# Substitutions in a nanobody against a Collembola syntaxin domain

The starting design was a 118-residue nanobody modelled against helices of a Syntaxin 6/10/61 N-terminal domain-containing protein from Collembola. All structures and binding effects described here were computed, not measured.

Target: MSLDDPFIVVKDEVCKALGRTRELFQHWSENCQGSNEVSEWVASQLRNGLRSLEWDLDDLEATLAIAKRQGLRDNKEISSRLNFIIKTRQEIQISIILWRNWEIKR

Starting binder: QVQLQESGGGLVQAGGSLRLSCAASAALSSIKTMGWYRQAPGKERAAAAAAYGDVPLGAADSVKGRFTISRDNAKNTVYLQMNSLKPEDTAVYYCAARRYGFDAERYWGQGTQVTVSS

Predicted complex (target, then binder):
Amino acid sequence: MSLDDPFIVVKDEVCKALGRTRELFQHWSENCQGSNEVSEWVASQLRNGLRSLEWDLDDLEATLAIAKRQGLRDNKEISSRLNFIIKTRQEIQISIILWRNWEIKR
Amino acid sequence: QVQLQESGGGLVQAGGSLRLSCAASAALSSIKTMGWYRQAPGKERAAAAAAYGDVPLGAADSVKGRFTISRDNAKNTVYLQMNSLKPEDTAVYYCAARRYGFDAERYWGQGTQVTVSS
């Protein structure tokens, strides 16, 4: 990919962070019988990861707005990129809700 | 922990140029995003230009084509080149950084004043 396509640069980091976040979620859900100390650490890493992802998605959306305004990509490419952002935000929102419910009840 | 220090602000006539510098206490290779924000009197702080790693993300519409972000990794310094300055560019300019990893912190400098006279 060209060095001039910031969407690809940010998307690569988002995908890596998503992978790590999914692994933390799986570990957290499978380790329900762990100590409070382990649960607190995993929850802290999840919170930090989810917040970092939200900021990365804001950056990703900014690159798309610039590309659209400048006419750099055709409509199919813009729609495909937007769909990635939308689906990723939906996954993150579900994770944020689950994390907050856990925090409240504990 | 990252410390950021801006410099290069001052008074300049409309149409002039300034280059702002932001020195970082950590290697730029560890910094995921570097951005310049500005706060004009009576306004909220707003993004002016940003980069992700060494790739510019772009600049706000109000400064597009006039402001360019760049970096010098050896000096751990990010720059904002501001050309064709207008009185509405008058603001305190802040640099901000985010680190790679699951760091949920945004680090801010203290700001540098830019005043553009008509």
């Amino acid at each position: 990919m060209s060095l001039d396509d910031p969407f690809i640069v940010v998307k690569d980091e988002v995908c890596k962070a998503l992978g790590r976040t999914r692994e933390l979620f799986q570990h957290w859900s499978e380790n329900c019988q762990g100590s409070n100390e382990v649960s607190e650490w995993v929850a802290s890493q999840l919170r930090n990861g989810l917040r970092s992802l939200e900021w990365d998605l804001d950056d990703l959306e900014a690159t798309l707005a610039i590309a659209k305004r400048q006419g750099l990509r055709d409509n199919k490419e813009i729609s495909s990129r937007l769909n990635f952002i939308i689906k990723t935000r939906q996954e993150i929102q579900i994770s944020i809700i689950l994390w907050r419910n856990w925090e409240i009840k504990r | 922990q990252v410390q950021l220090q801006e410099s290069g602000g001052g008074l300049v006539q409309a149409g002039g140029s300034l280059r702002l510098s932001c020195a970082a206490s950590a290697a730029l290779s560890s910094i995921k995003t570097m951005g310049w924000y500005r706060q004009a009197p009576g306004k909220e702080r707003a993004a002016a230009a940003a980069a992700y790693g060494d790739v510019p993300l772009g600049a706000a519409d109000s400064v597009k084509g006039r402001f360019t972000i760049s970096r010098d990794n050896a000096k751990n310094t990010v720059y904002l080149q501001m050309n064709s300055l207008k009185p509405e560019d008058t603001a305190v300019y802040y640099c901000a950084a985010r680190r790679y990893g699951f760091d949920a912190e945004r680090y801010w400098g203290q700001g540098t004043q830019v005043t553009v006279s008509s």

Numbering is sequential along each chain, not by an antibody scheme. Binder Lys32 (CDR1) and Arg98 (CDR3) hydrogen-bonded to target Ser52 and formed salt bridges with Asp56, and Arg98 also reached Asp59 and Trp55. In CDR2, Tyr52, Val55 and Leu57 lay against target Glu13, Pro6 and Asp59, respectively. CDR3 residues Tyr100, Phe102 and Ala104 met target Glu13, Leu24 and Asn48, and framework Asp61 paired with target Arg69.

Each candidate carried binder substitutions made on the best design so far, called the reference, and was compared with it.

## 1. A104L

Under A104L, predicted binding was far worse. Ala104 in CDR3 had packed against target Asn48 and Arg51, whereas the leucine variant could not be placed reliably. A branched side chain may have been too bulky there.

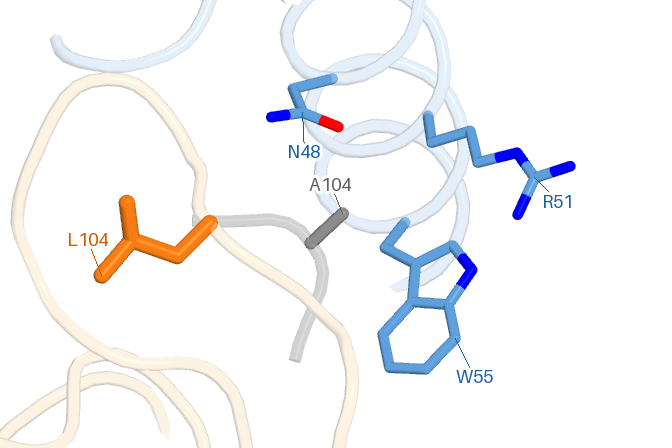
A104L beside target Asn48, Arg51 and Trp55, with the old side chain gray, the new one orange and target residues blue. Dashes in these pictures mark polar contacts in a single prediction; only those that persist from model to model count as bonds in the text.

## 2. R98K

R98K was predicted to be a large impairment. Arg98 had bridged target Asp56 and Asp59, hydrogen-bonded to Ser52 and rested on Trp55. With lysine, no dependable pose emerged. Charge was conserved, so arginine's broad, flat guanidinium group probably mattered.

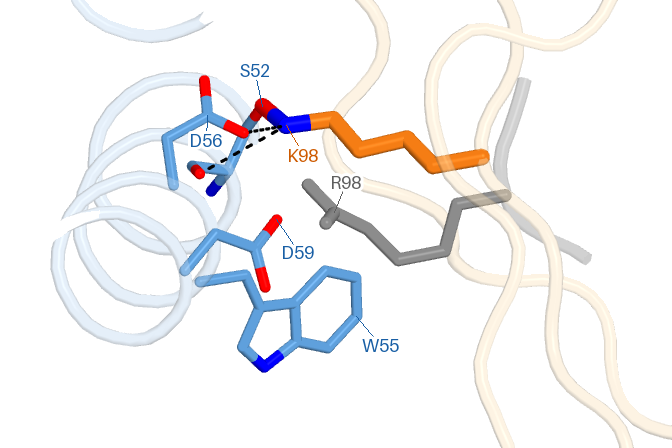
R98K with target Ser52, Trp55, Asp56 and Asp59.

## 3. L57Q + A104G

The computed verdict on L57Q + A104G was an impaired binder. Leu57 had packed on target Asp59, and Ala104 on Asn48 and Arg51. The candidate's pose was uncertain. Both substitutions reduced nonpolar surface, but their effects could not be separated.

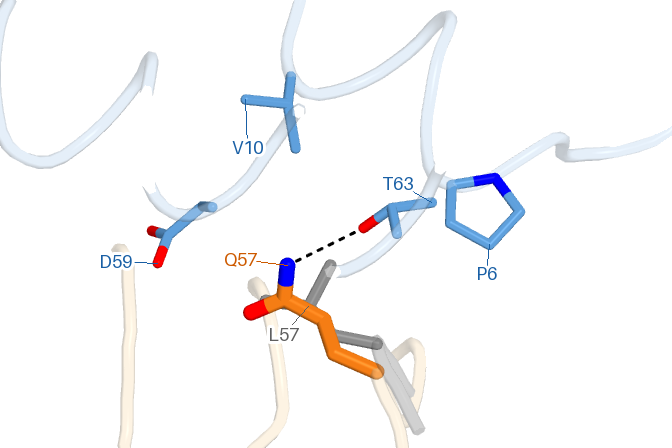
L57Q with target Pro6, Val10, Asp59 and Thr63.

## 4. G58L

The G58L variant was expected to bind about as well as the reference. Gly58 in CDR2 had grazed target Ile66, and leucine only brushed Ala62 and Ile66, apparently too lightly to help. The starting design remained the reference.

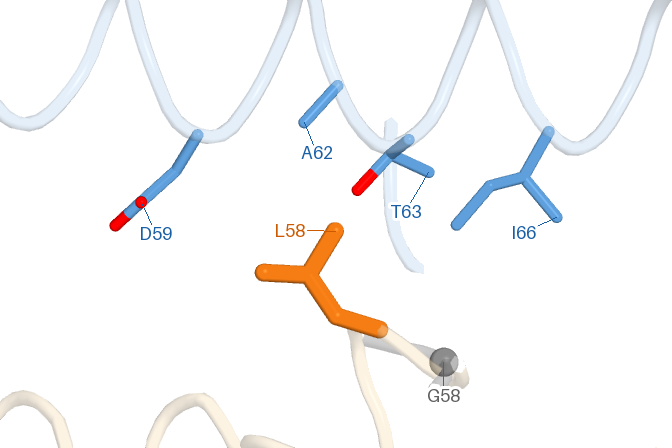
G58L near target Asp59, Ala62, Thr63 and Ile66.

## 5. Y52R

Under Y52R, predicted binding was better. Tyr52 had packed on target Val10 and Glu13 and hydrogen-bonded to Asp56. Arginine kept the Val10 contact and formed salt bridges with Glu13, Asp56 and Asp59, so its positive charge appeared to suit this acidic cluster. Binder Tyr100 gained a hydrogen bond to Glu13 and Val55 reached Val10, while Asp61 lost target Arg69. This candidate became the reference.

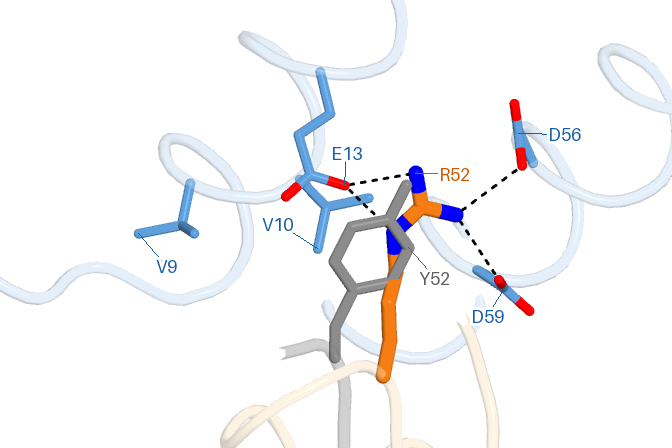
Y52R among target Val9, Val10, Glu13, Asp56 and Asp59.

## 6. G58M + F102M

G58M + F102M was a predicted impairment. Met58, like glycine, scarcely met target Ile66. Met102 kept a backbone hydrogen bond to target Asn48 and packing on Gly49, but lost the ring's contacts with Arg20, Leu24 and Gln45. That loss was a plausible cause, although the pair did not isolate it.

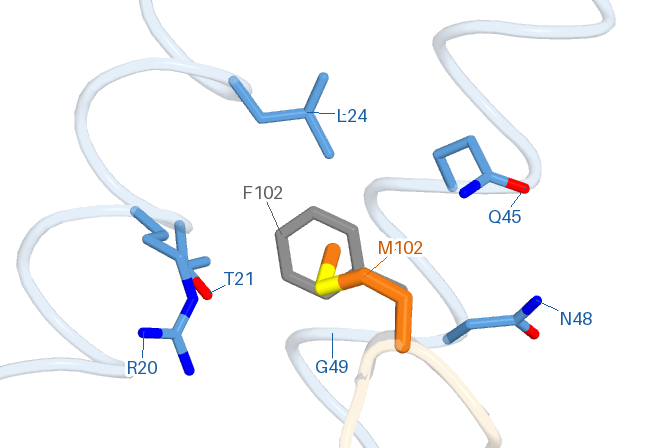
F102M with target Arg20, Leu24, Gln45, Asn48 and Gly49.

## 7. L57S + Y100F

For L57S + Y100F, the computed verdict was a severely impaired binder. Serine shortened a side chain that had covered target Asp59 and Ala62, and phenylalanine removed the hydroxyl from a residue hydrogen-bonded to Glu13. No reliable pose resulted, and either substitution could have been responsible.

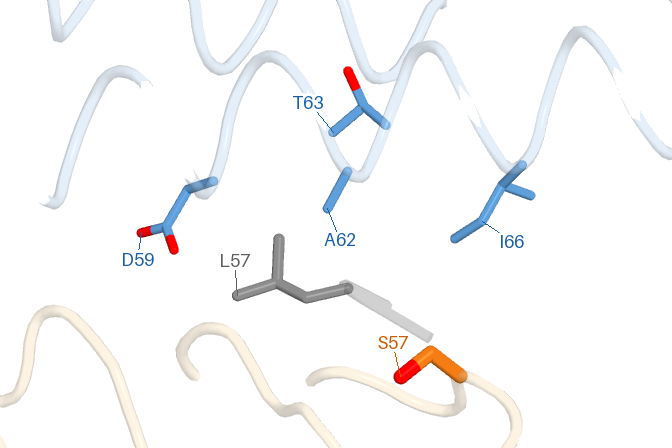
L57S laid onto the earlier design's pose, near target Asp59, Ala62, Thr63 and Ile66.

## 8. T33S

The T33S variant was expected to bind far more weakly than the reference. Thr33 in CDR1 had only grazed target Asp59, yet removing its methyl group left the pose uncertain. The contacts did not explain this.

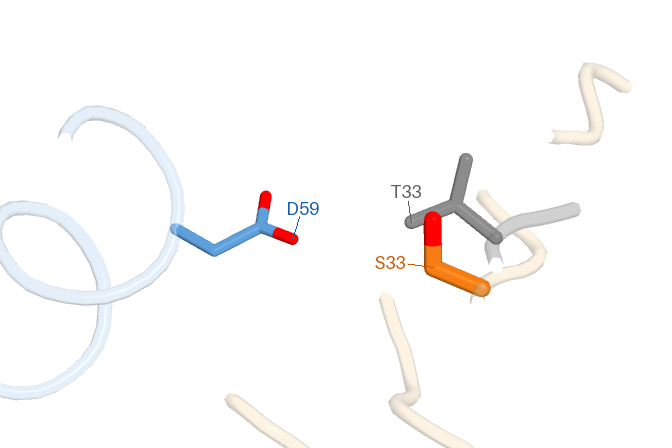
T33S beside target Asp59.

## 9. D103N

Under D103N, predicted binding was far worse. Asp103 in CDR3 had lightly touched target Ser52, and asparagine brushed Asn48 and Ser52. Elsewhere, binder Lys32 lost its hydrogen bond to Ser52, Phe102 its backbone bond to Asn48, and Val55 its packing on Val10, suggesting an indirect effect on how the loops sat.

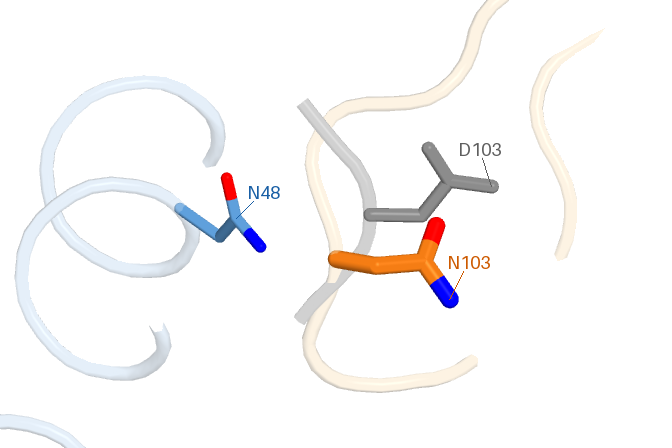
D103N beside target Asn48.

## 10. P56T

P56T was predicted to be a major impairment. Pro56 had made only slight contact with target Ile66, but the threonine variant found no convincing pose. Proline's rigid backbone may have held CDR2 in shape.

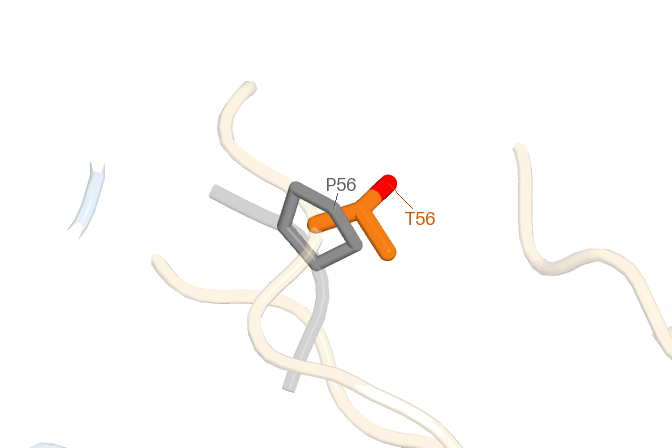
P56T, with no target residue close enough to draw.

## 11. Y100F

The computed verdict on Y100F was a greatly impaired binder. Tyr100 had packed on and hydrogen-bonded to target Glu13, and removing just its hydroxyl left no reliable pose. That bond therefore appeared important, and this substitution could alone have accounted for candidate 7.

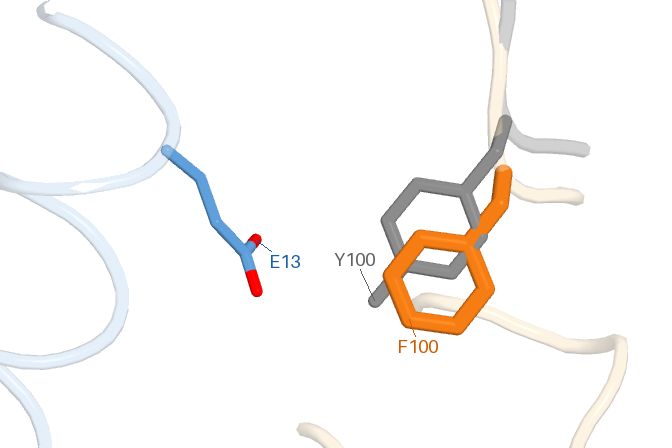
Y100F beside target Glu13.

## 12. L57S + Y100S

The L57S + Y100S variant was expected to bind much more weakly than the reference. Leu57 had covered target Asp59 and Ala62, and Tyr100 had engaged Glu13; the candidate could not be placed with confidence. Ser100 offered a hydroxyl but probably lacked the reach, and the contribution of Ser57 remained unresolved.

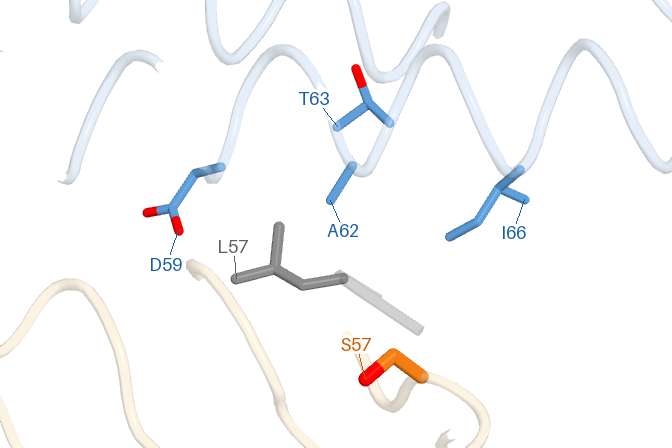
L57S placed on the earlier design's pose, with target Asp59, Ala62, Thr63 and Ile66.

## 13. F102Q

Under F102Q, predicted binding was worse. Phe102 had packed on target Arg20, Leu24, Gln45 and Gly49, whereas glutamine held no lasting contact. Binder Lys32 also lost its hydrogen bond to Ser52, although Asp103 gained one. As with methionine, a flexible chain seemed a poor replacement for the aromatic ring.

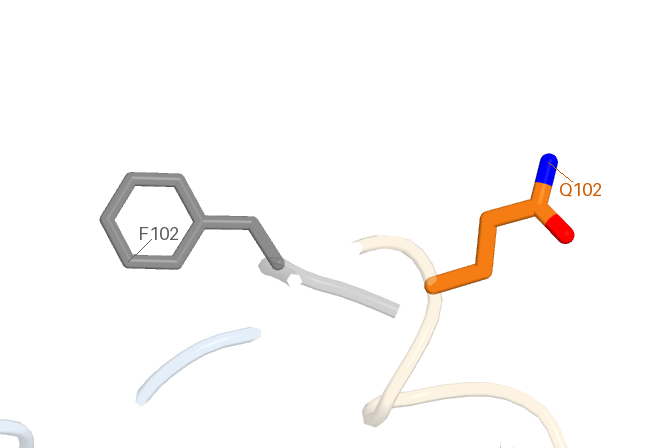
F102Q with the old binder laid onto the new pose and no target residue close enough to draw.

## 14. L57N + R98Y

L57N + R98Y was a large predicted impairment, with no trustworthy pose. Asparagine replaced the leucine on target Asp59 and Ala62, and tyrosine could not reproduce arginine's salt bridges to Asp56 and Asp59. The latter fitted the R98K result, but neither substitution was tested alone.

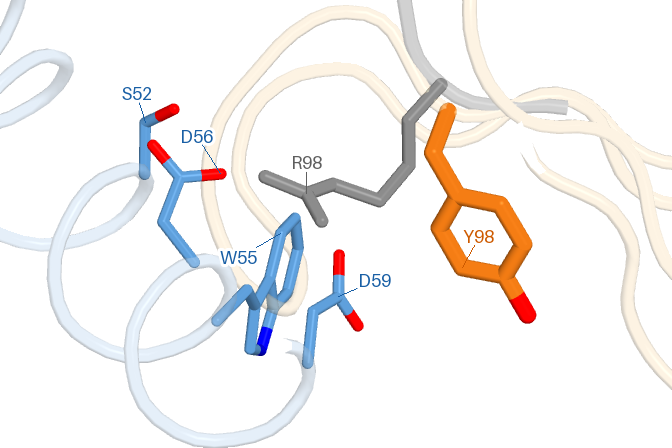
R98Y laid onto the earlier design's pose, with target Ser52, Trp55, Asp56 and Asp59.

## 15. M34V

The computed verdict on M34V was an improved binder. Neither methionine nor valine at this CDR1 position steadily touched the target, so the contacts offered no explanation. Valine may have changed the packing beneath the loop. The candidate, carrying Y52R + M34V, became the reference.

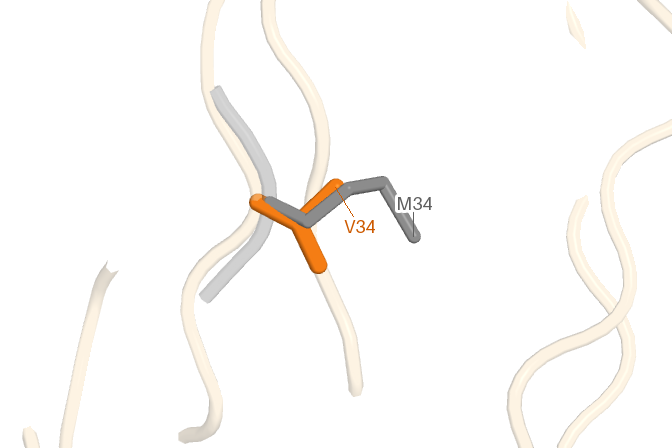
M34V, with no target residue near enough to show.

## 16. R99L + D103N

The R99L + D103N variant was expected to bind more strongly than the reference. Position 99 in CDR3 made no steady target contact before or after, and position 103 still only brushed target Asn48 and Ser52, leaving the gain unexplained. Since D103N had been harmful in candidate 9, its effect apparently depended on Leu99, Val34 or both. Both substitutions were carried forward.

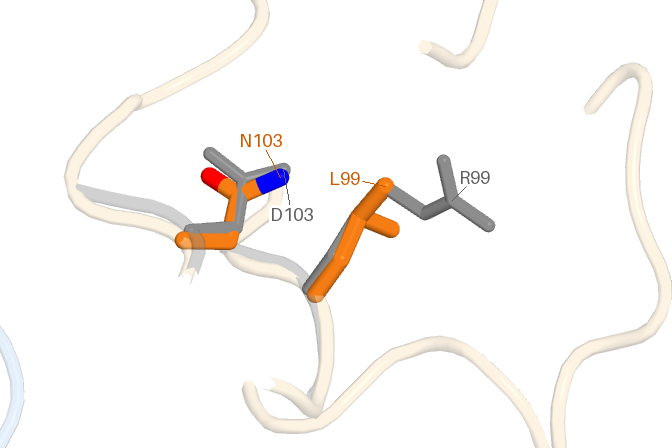
R99L + D103N, with no target residue close enough to draw.

## 17. P56T

Under P56T, predicted binding was again far worse. Proline had only skimmed target Ile66, and threonine once more gave no dependable pose. The repeat on a new reference supported a role in loop shape.

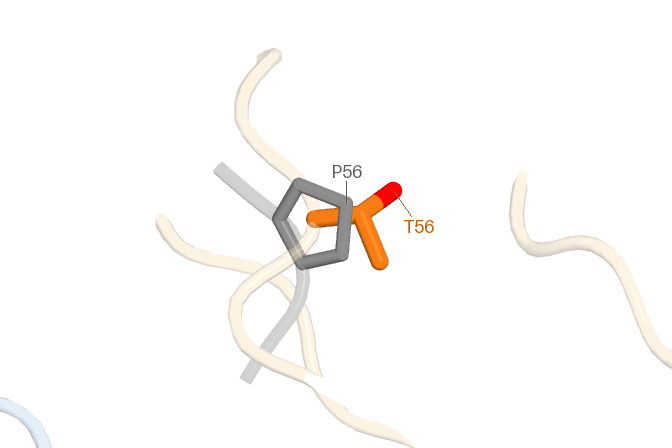
P56T, with no target residue near enough to show.

## 18. Y100K

Y100K was predicted to be a severe impairment. Despite its complementary charge, lysine did not hold target Glu13 as tyrosine had. Binder Lys32 also lost packing on Asp56, and Phe102 on Gln45. The position seemed to need both ring and hydroxyl.

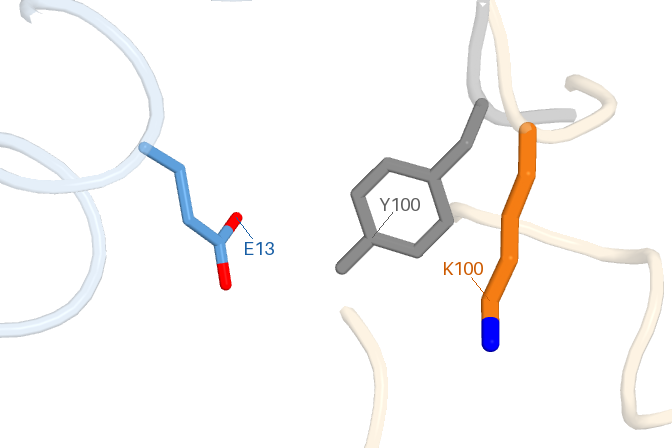
Y100K with target Glu13.

## 19. R52Y

For the reversion R52Y, the computed verdict was a strongly impaired binder. Tyrosine exchanged the salt bridges to target Glu13, Asp56 and Asp59 for packing on Glu13 and a hydrogen bond to Asp56, and binder Tyr100 lost its bond to Glu13. Binder Asp61 regained its salt bridge with Arg69, which evidently did not compensate.

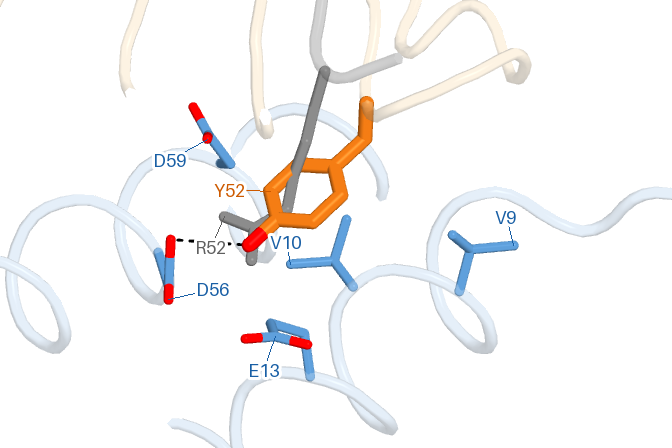
R52Y among target Val9, Val10, Glu13, Asp56 and Asp59.

## Best design and target preferences

The best design was candidate 16, carrying M34V + Y52R + R99L + D103N. It had a confidently modelled interface and was predicted to bind far better than the start.

Final binder: QVQLQESGGGLVQAGGSLRLSCAASAALSSIKTVGWYRQAPGKERAAAAAARGDVPLGAADSVKGRFTISRDNAKNTVYLQMNSLKPEDTAVYYCAARLYGFNAERYWGQGTQVTVSS

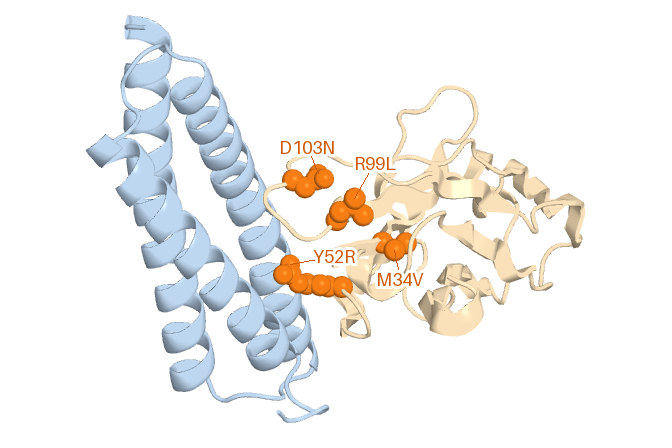
The final complex, with the target pale blue, the binder pale orange and side chains that differ from the start as orange spheres.

The predictions favored positive charge facing target Glu13, Asp56 and Asp59, supplied by arginines at binder positions 52 and 98 alongside Lys32. They also favored tyrosine at 100 for Glu13, an aromatic ring at 102 against Arg20 and Leu24, and a small alanine at 104 against Asn48 and Arg51. Val55 and Leu57 provided nonpolar packing, although Val55 was never varied and Leu57 never alone.

The predictions disfavored even conservative replacements of Arg98 and Tyr100, flexible chains at 102, leucine at 104, and the loss of Thr33 or Pro56 despite their slight contacts. Away from the main interface, they favored Val34 and the Leu99 and Asn103 pair, but not Asn103 introduced alone before Val34 was present.